# A minibinder for the Moraxella ribonuclease P protein

The starting design is a 63-residue minibinder with an acidic opening stretch and a lysine-rich tail. It has no well-defined position on its target, the ribonuclease P protein component from Moraxella. All structures and binding changes here come from a model's assessment of each variant's interface, not from measurement.

Target: MTSPQSTPPFCFTKAQRLLSPNDFKRVFDNPVKKIHSEHLLLFVQTGMPEQTHARLGLAITKKKVKLAVMRNRLKRLTREQFRHTAPMLGVVDVVLIVKKNYTKETDLHGELTHIFEKLSTLFPVDNSQ

Starting binder: DEEDELNFDFDFEPENPKEAAGAQYTMYRYMYKKAKKKGGKAAKKKMKRLLRMMKKLKKIMAQ

Predicted starting complex, target first:
Amino acid sequence: MTSPQSTPPFCFTKAQRLLSPNDFKRVFDNPVKKIHSEHLLLFVQTGMPEQTHARLGLAITKKKVKLAVMRNRLKRLTREQFRHTAPMLGVVDVVLIVKKNYTKETDLHGELTHIFEKLSTLFPVDNSQ
Amino acid sequence: DEEDELNFDFDFEPENPKEAAGAQYTMYRYMYKKAKKKGGKAAKKKMKRLLRMMKKLKKIMAQ
């Protein structure tokens, strides 16, 4: 495998993104699981019938996280964690939101690591051949 | 929680105001349901606020 650290187009593809409000609605209306950290919440729903891999969406309140640079940092960290977790992850759609405002000192990486490790434990890739 | 009334920054690009409003409406509906389960005076105040915003978004979604 060539570098997984290459720019976003290679490592976080269009197929890995929740692309529409209807996709978000489906995840929020009746999630099969919610995974919490101190500042973050991940909603989990099973994937669509024809779906072959997990997808990720983010919804970050501008009121709680007013600075765009802080919202973009969370997006980047979440996509990085999702990319690393996706090979071990079943076919689910997930949406990350912010429950509580965070600062530059908040260990977001640690919170995301916890959330996505729990996610892959609860919804592991299908290992039946 | 009192800041739930704000616009959300999504990681997708809405193609038009209706799509953007739909995404916002979805978030507010989630918060409304959560407040309804919690109950109490503060939750009722939050629910009234959320309903007002949801009605505004529905108008945009219906255009």

Each design swaps binder residues in the reference, the best design so far.

## 1. D11->L

Binder D11 has no reliable contacts at the start. With leucine, the design is predicted to bind better and becomes the reference. L11, in a loop, rests against target L56, L58, K75 and R79 and pairs backbones with L58. Leucine probably suits this patch of leucines and long, partly nonpolar basic side chains.

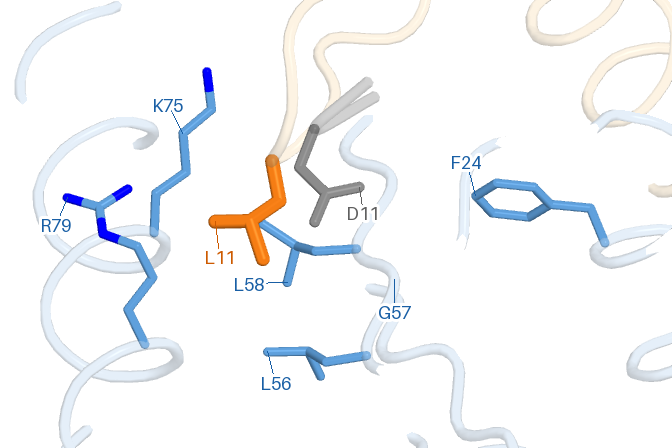
D11->L (old side chain gray, new orange) with target L56, L58, K75 and R79 (blue). Each close-up shows one of several predicted models, with close polar atoms joined by dashes; the text follows the consensus of the predictions, so the two can differ.

## 2. D9->E

In the binder's strand, D9 pairs backbones with target I60 and forms salt bridges with R71 and K75. Predicted binding is about level, so the reference stays. E9 keeps these links and adds packing against K75, suggesting that either acid can reach the basic pair.

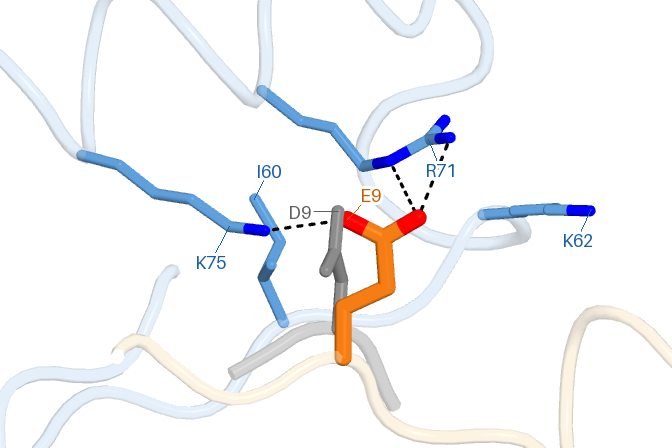
D9->E with target I60, R71 and K75.

## 3. F12->K and R29->M

Binder loop residue F12 touches the target's F12, R17 and L19. R29, in the binder's first helix, lies against target K25 and forms a salt bridge with target D29. The design falls far behind in the prediction and is dropped. It has no reliable placement, and the two swaps' effects cannot be separated.

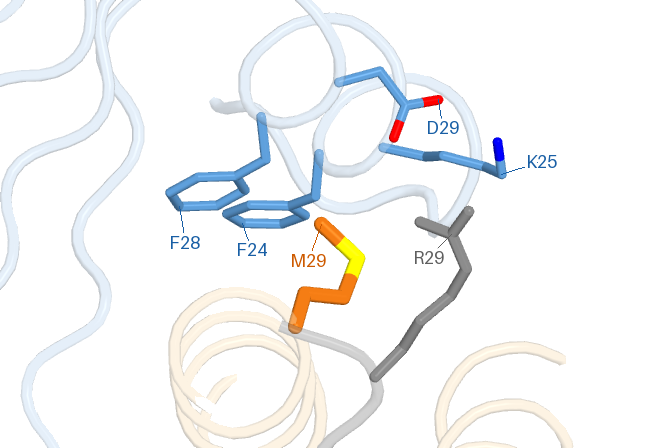
R29->M with target K25 and D29.

## 4. N7->D and L11->D

Binder strand residue N7 pairs backbones with target K62, while L11 covers target L56 and L58. The modelled interaction gets weaker, and neither swap is kept. The binder's position is uncertain again, plausibly because aspartate returns to a nonpolar patch, though N7->D may contribute.

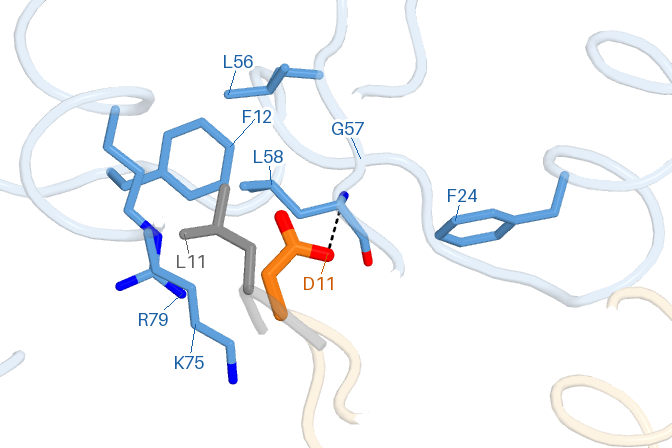
L11->D with target L56, L58, K75 and R79.

## 5. F12->D

Binder F12 lies against target F12, R17 and L19. Predicted binding hardly moves, and phenylalanine stays. D12 forms a salt bridge with target R17, and binder L11 gains a backbone hydrogen bond to target R79. These polar links may offset the lost packing.

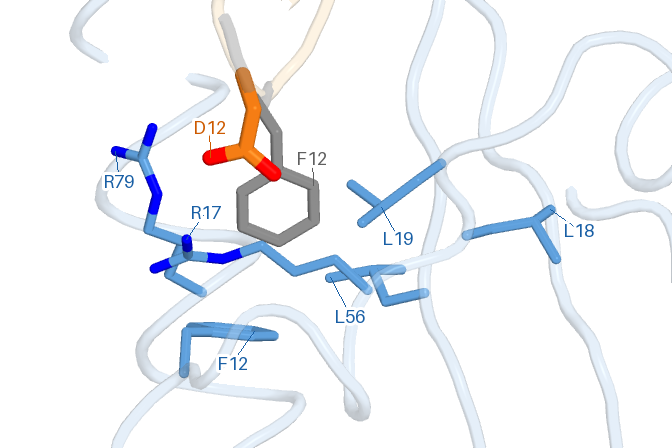
F12->D with target F12, R17, L19 and R79.

## 6. D9->W and E19->T

Binder D9 pairs with target R71 and K75, while helix residue E19 grazes target L19 and P21. The design is predicted to bind far more weakly and is discarded. No clear binding arrangement remains. Losing two salt bridges is a plausible cause, but neither swap is tested alone.

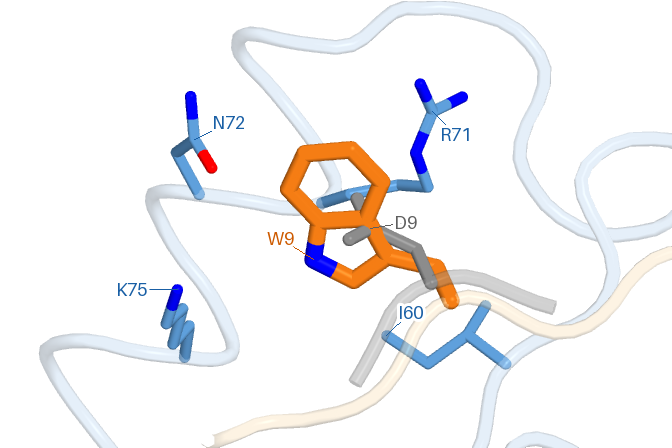
D9->W with target I60, R71 and K75.

## 7. E5->D and L11->D

Binder loop residue E5 pairs backbones with target K63, and L11 sits on target L56 and L58. Predicted binding is worse, so the reference holds. As in design 4, the binder loses its defined position, which points toward the shared L11->D.

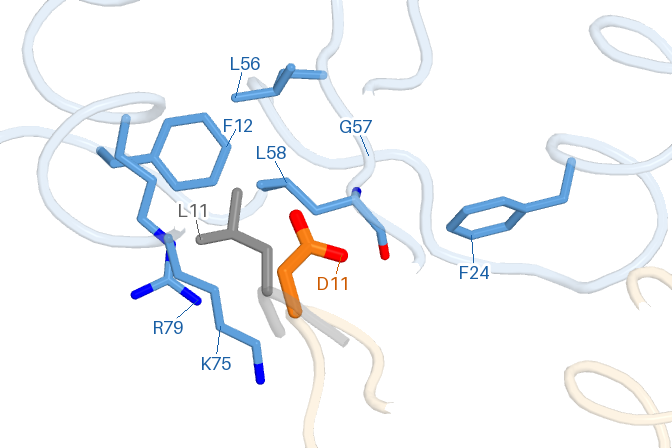
L11->D with target L56, G57 and L58.

## 8. L11->F and F12->W

Binder L11 contacts target L56, L58, K75 and R79, and its neighbor contacts target F12, R17 and L19. The pair comes out behind in the prediction and is set aside. Those contacts persist, F11 also reaches target T78, and W12 hydrogen-bonds to the target's L56 backbone. The contacts do not explain the decline.

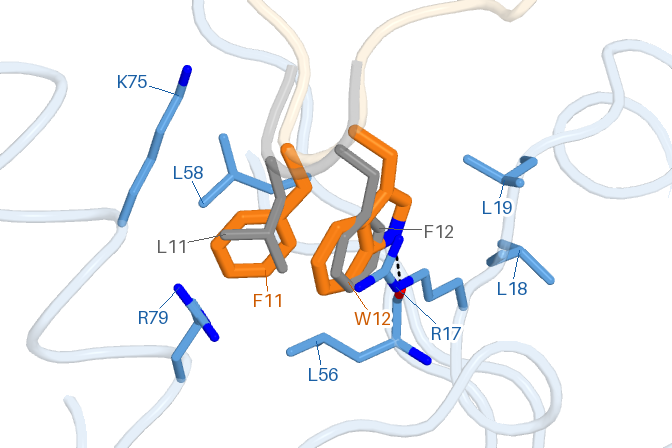
L11->F and F12->W with target R17, L19, L56 and L58.

## 9. M27->W and R29->Y

Binder helix residue M27 nestles among target F24, F28 and A59, while R29 pairs with target D29. The modelled interaction gets much weaker, and both swaps are dropped. The binder cannot be placed reliably. Crowding by tryptophan, loss of the salt bridge or both could be responsible.

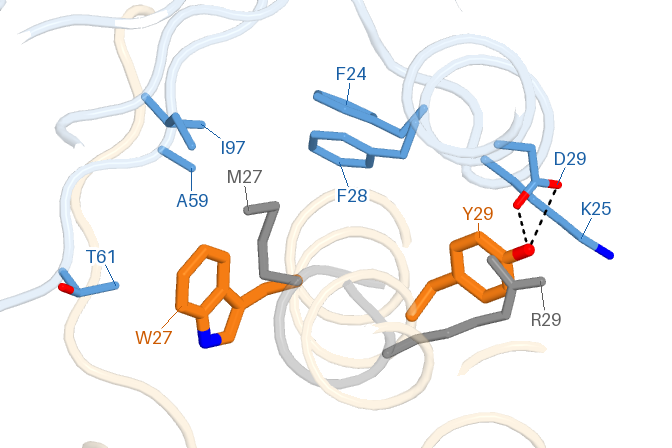
M27->W and R29->Y with target F24, F28, D29 and A59.

## 10. N7->E and A23->F

Binder N7 pairs backbones with target K62, and helix residue A23 only brushes target P21. This design is predicted to bind more tightly and becomes the reference. E7 keeps the backbone bond, F23 spreads across target L19, S20, P21 and F24, and binder F12 shifts toward target L18 and R79. The new ring probably buries more surface, though an acid near K62 may also help.

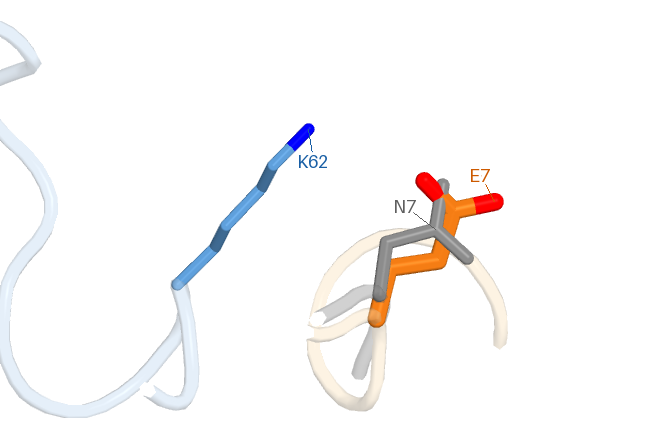
N7->E with target K62.

## 11. R29->S

Binder R29 pairs with target D29 but also lies against the like-charged K25. Serine is predicted to bind worse, so arginine stays. S29 makes no lasting target contact, suggesting that arginine's salt bridge and packing outweigh the repulsion.

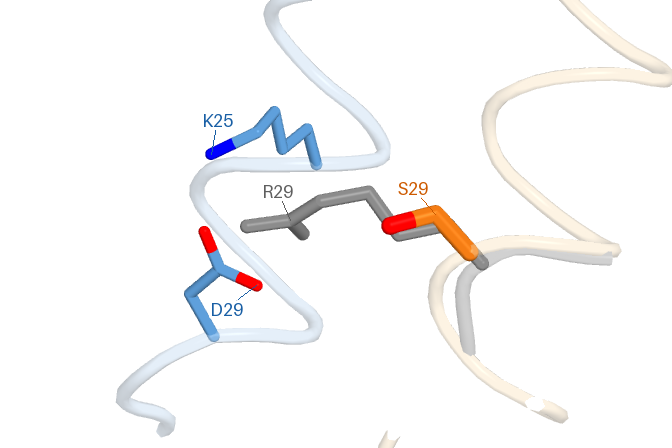
R29->S with target K25 and D29.

## 12. T26->A

Binder helix residue T26 hydrogen-bonds to the target's P21 backbone and touches F24, K25 and F28. The prediction is essentially unchanged, and the reference stands. A26 only skims these residues, so threonine's hydrogen bond appears dispensable.

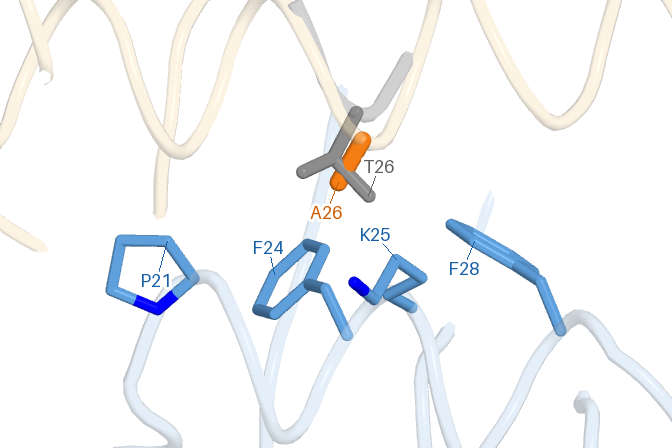
T26->A with target P21, F24, K25 and F28.

## 13. L11->D and F23->A

Binder L11 occupies the patch around target L56 and L58, and F23 covers the one around P21. Predicted binding is far worse, and neither swap survives. D11 still pairs backbones with target L58 but loses L56 and R79, while A23 touches only P21. Stripping nonpolar contact from both patches likely accounts for the drop.

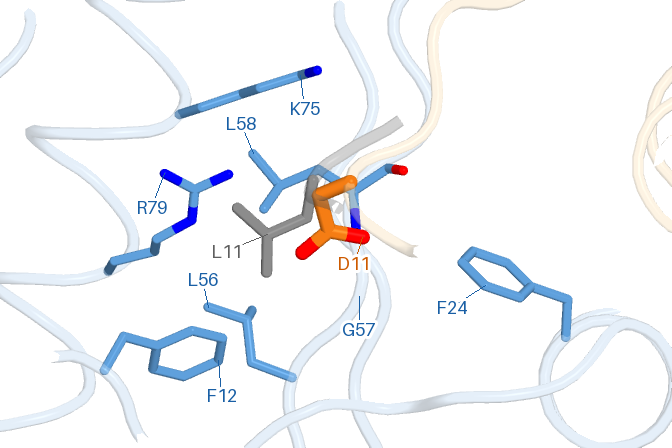
L11->D with target L56, L58, K75 and R79.

## 14. E5->D and G22->A

Binder E5 pairs backbones with target K63, and helix residue G22 scarcely reaches target P21. The design comes out ahead in the prediction and is the new reference. D5 touches K63 without the backbone bond, A22 rests on P21, and binder E7 gains packing against target K62. Alanine may fill a small gap and steady the helix, but its effect is not isolated.

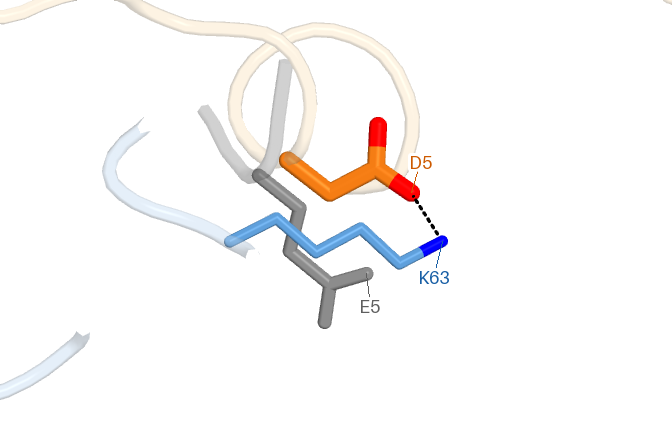
E5->D with target K63.

## 15. D9->M and L11->Y

Binder D9 forms salt bridges with target R71 and K75, and L11 lies on target L56 and L58. The modelled interaction weakens sharply, leaving the reference in place. Backbone pairing survives at both positions, but M9 makes no salt bridges, Y11 misses L56, and binder F10 loses its backbone hydrogen bond to K75. Poorer charge matching and poorer fit may both contribute.

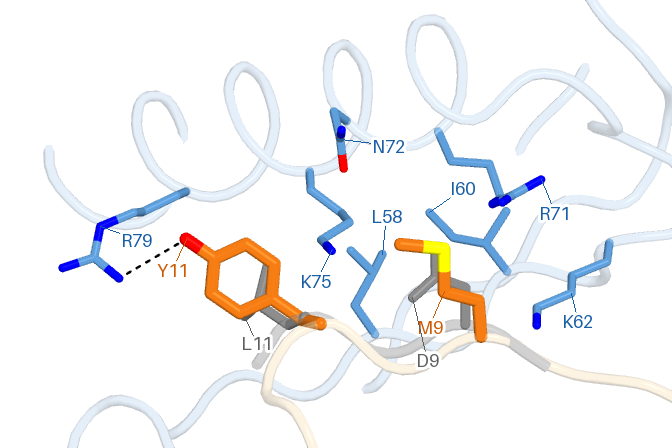
D9->M and L11->Y with target L58, R71, K75 and R79.

## 16. F8->I and F10->W

In the binder's strand, F8 covers target A59, I60 and T61, and F10 meets target F24 and A59. The design is predicted to bind much more weakly and is dropped. I8 retains only A59, while W10 keeps its predecessor's partners. Reduced coverage at 8 or excess bulk at 10 could explain this.

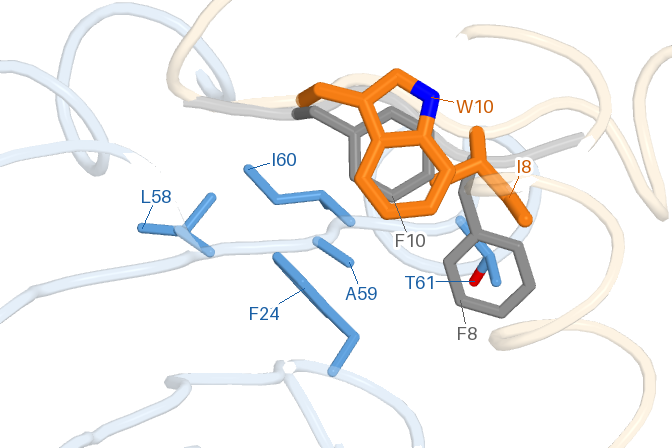
F8->I and F10->W with target F24, A59, I60 and T61.

## 17. E7->Q and Y30->N

Binder E7 now has a salt bridge to target K62, and helix residue Y30 touches target F28, F43 and I97. The pair lands far behind in the prediction and is not kept. Q7 retains only its backbone bond, and N30 reaches only F28. Both the lost charge pair and the lost aromatic packing may matter.

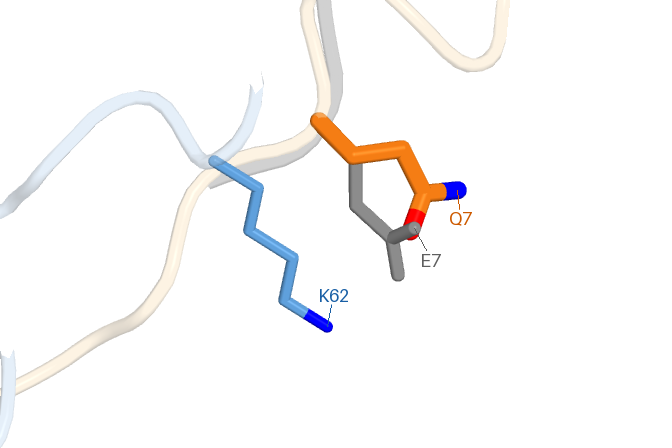
E7->Q with target K62.

## 18. D9->E and T26->V

Binder D9 pairs with target R71 and K75, while T26 now touches only target F24 and K25. The modelled interaction gets stronger, and both swaps enter the reference. E9 keeps the salt bridges, and V26 contacts target P21, F24, K25 and F28. Since D9->E alone is neutral in design 2, valine's nonpolar fit is the likelier cause, although the surrounding sequence differs.

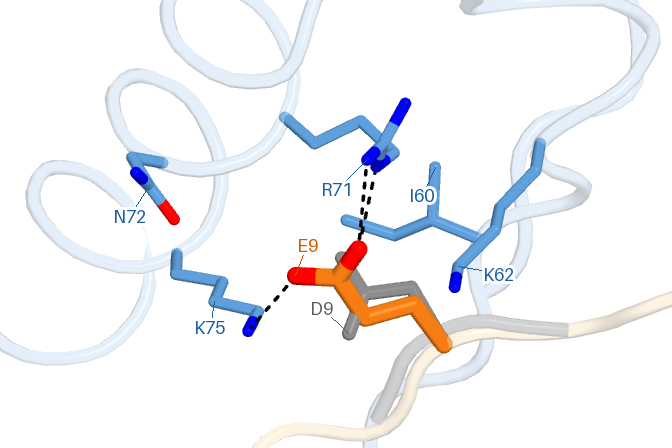
D9->E with target I60, R71 and K75.

## What this target wants from a binder

Design 18 is the best overall, with a confidently modelled interface and far better predicted binding than the start. It carries E5->D, N7->E, D9->E, D11->L, G22->A, A23->F and T26->V.

Final binder: DEEDDLEFEFLFEPENPKEAAAFQYVMYRYMYKKAKKKGGKAAKKKMKRLLRMMKKLKKIMAQ

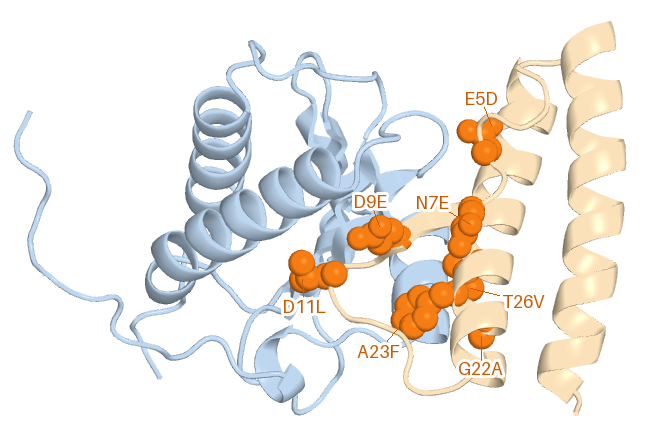
The final complex, with the target pale blue, the binder pale orange and side chains changed from the start as orange spheres.

The predictions favor a binder strand and adjoining loop that pair backbones with target L58, I60 and K62. Along it, acids at binder positions 7 and 9 meet target K62, R71 and K75, alternating with phenylalanines at 8 and 10. Leucine at 11 has the clearest support, since that swap alone gives the binder a defined position. Position 12 accepts phenylalanine or aspartate.

On the binder's helix, the predictions favor A22, F23, V26, M27 and Y30 over the nonpolar surface around target P21, F24 and F28, with arginine at 29 reaching target D29.

They disfavor serine at binder position 29 and, on the evidence of paired swaps, removing the acids at 7 or 9, shrinking the aromatics at 8, 23 or 30, and adding bulk at 10, 11 or 27. Although the target is rich in basic residues, aspartate at 11 fares poorly in the predictions, probably because that patch needs nonpolar contact.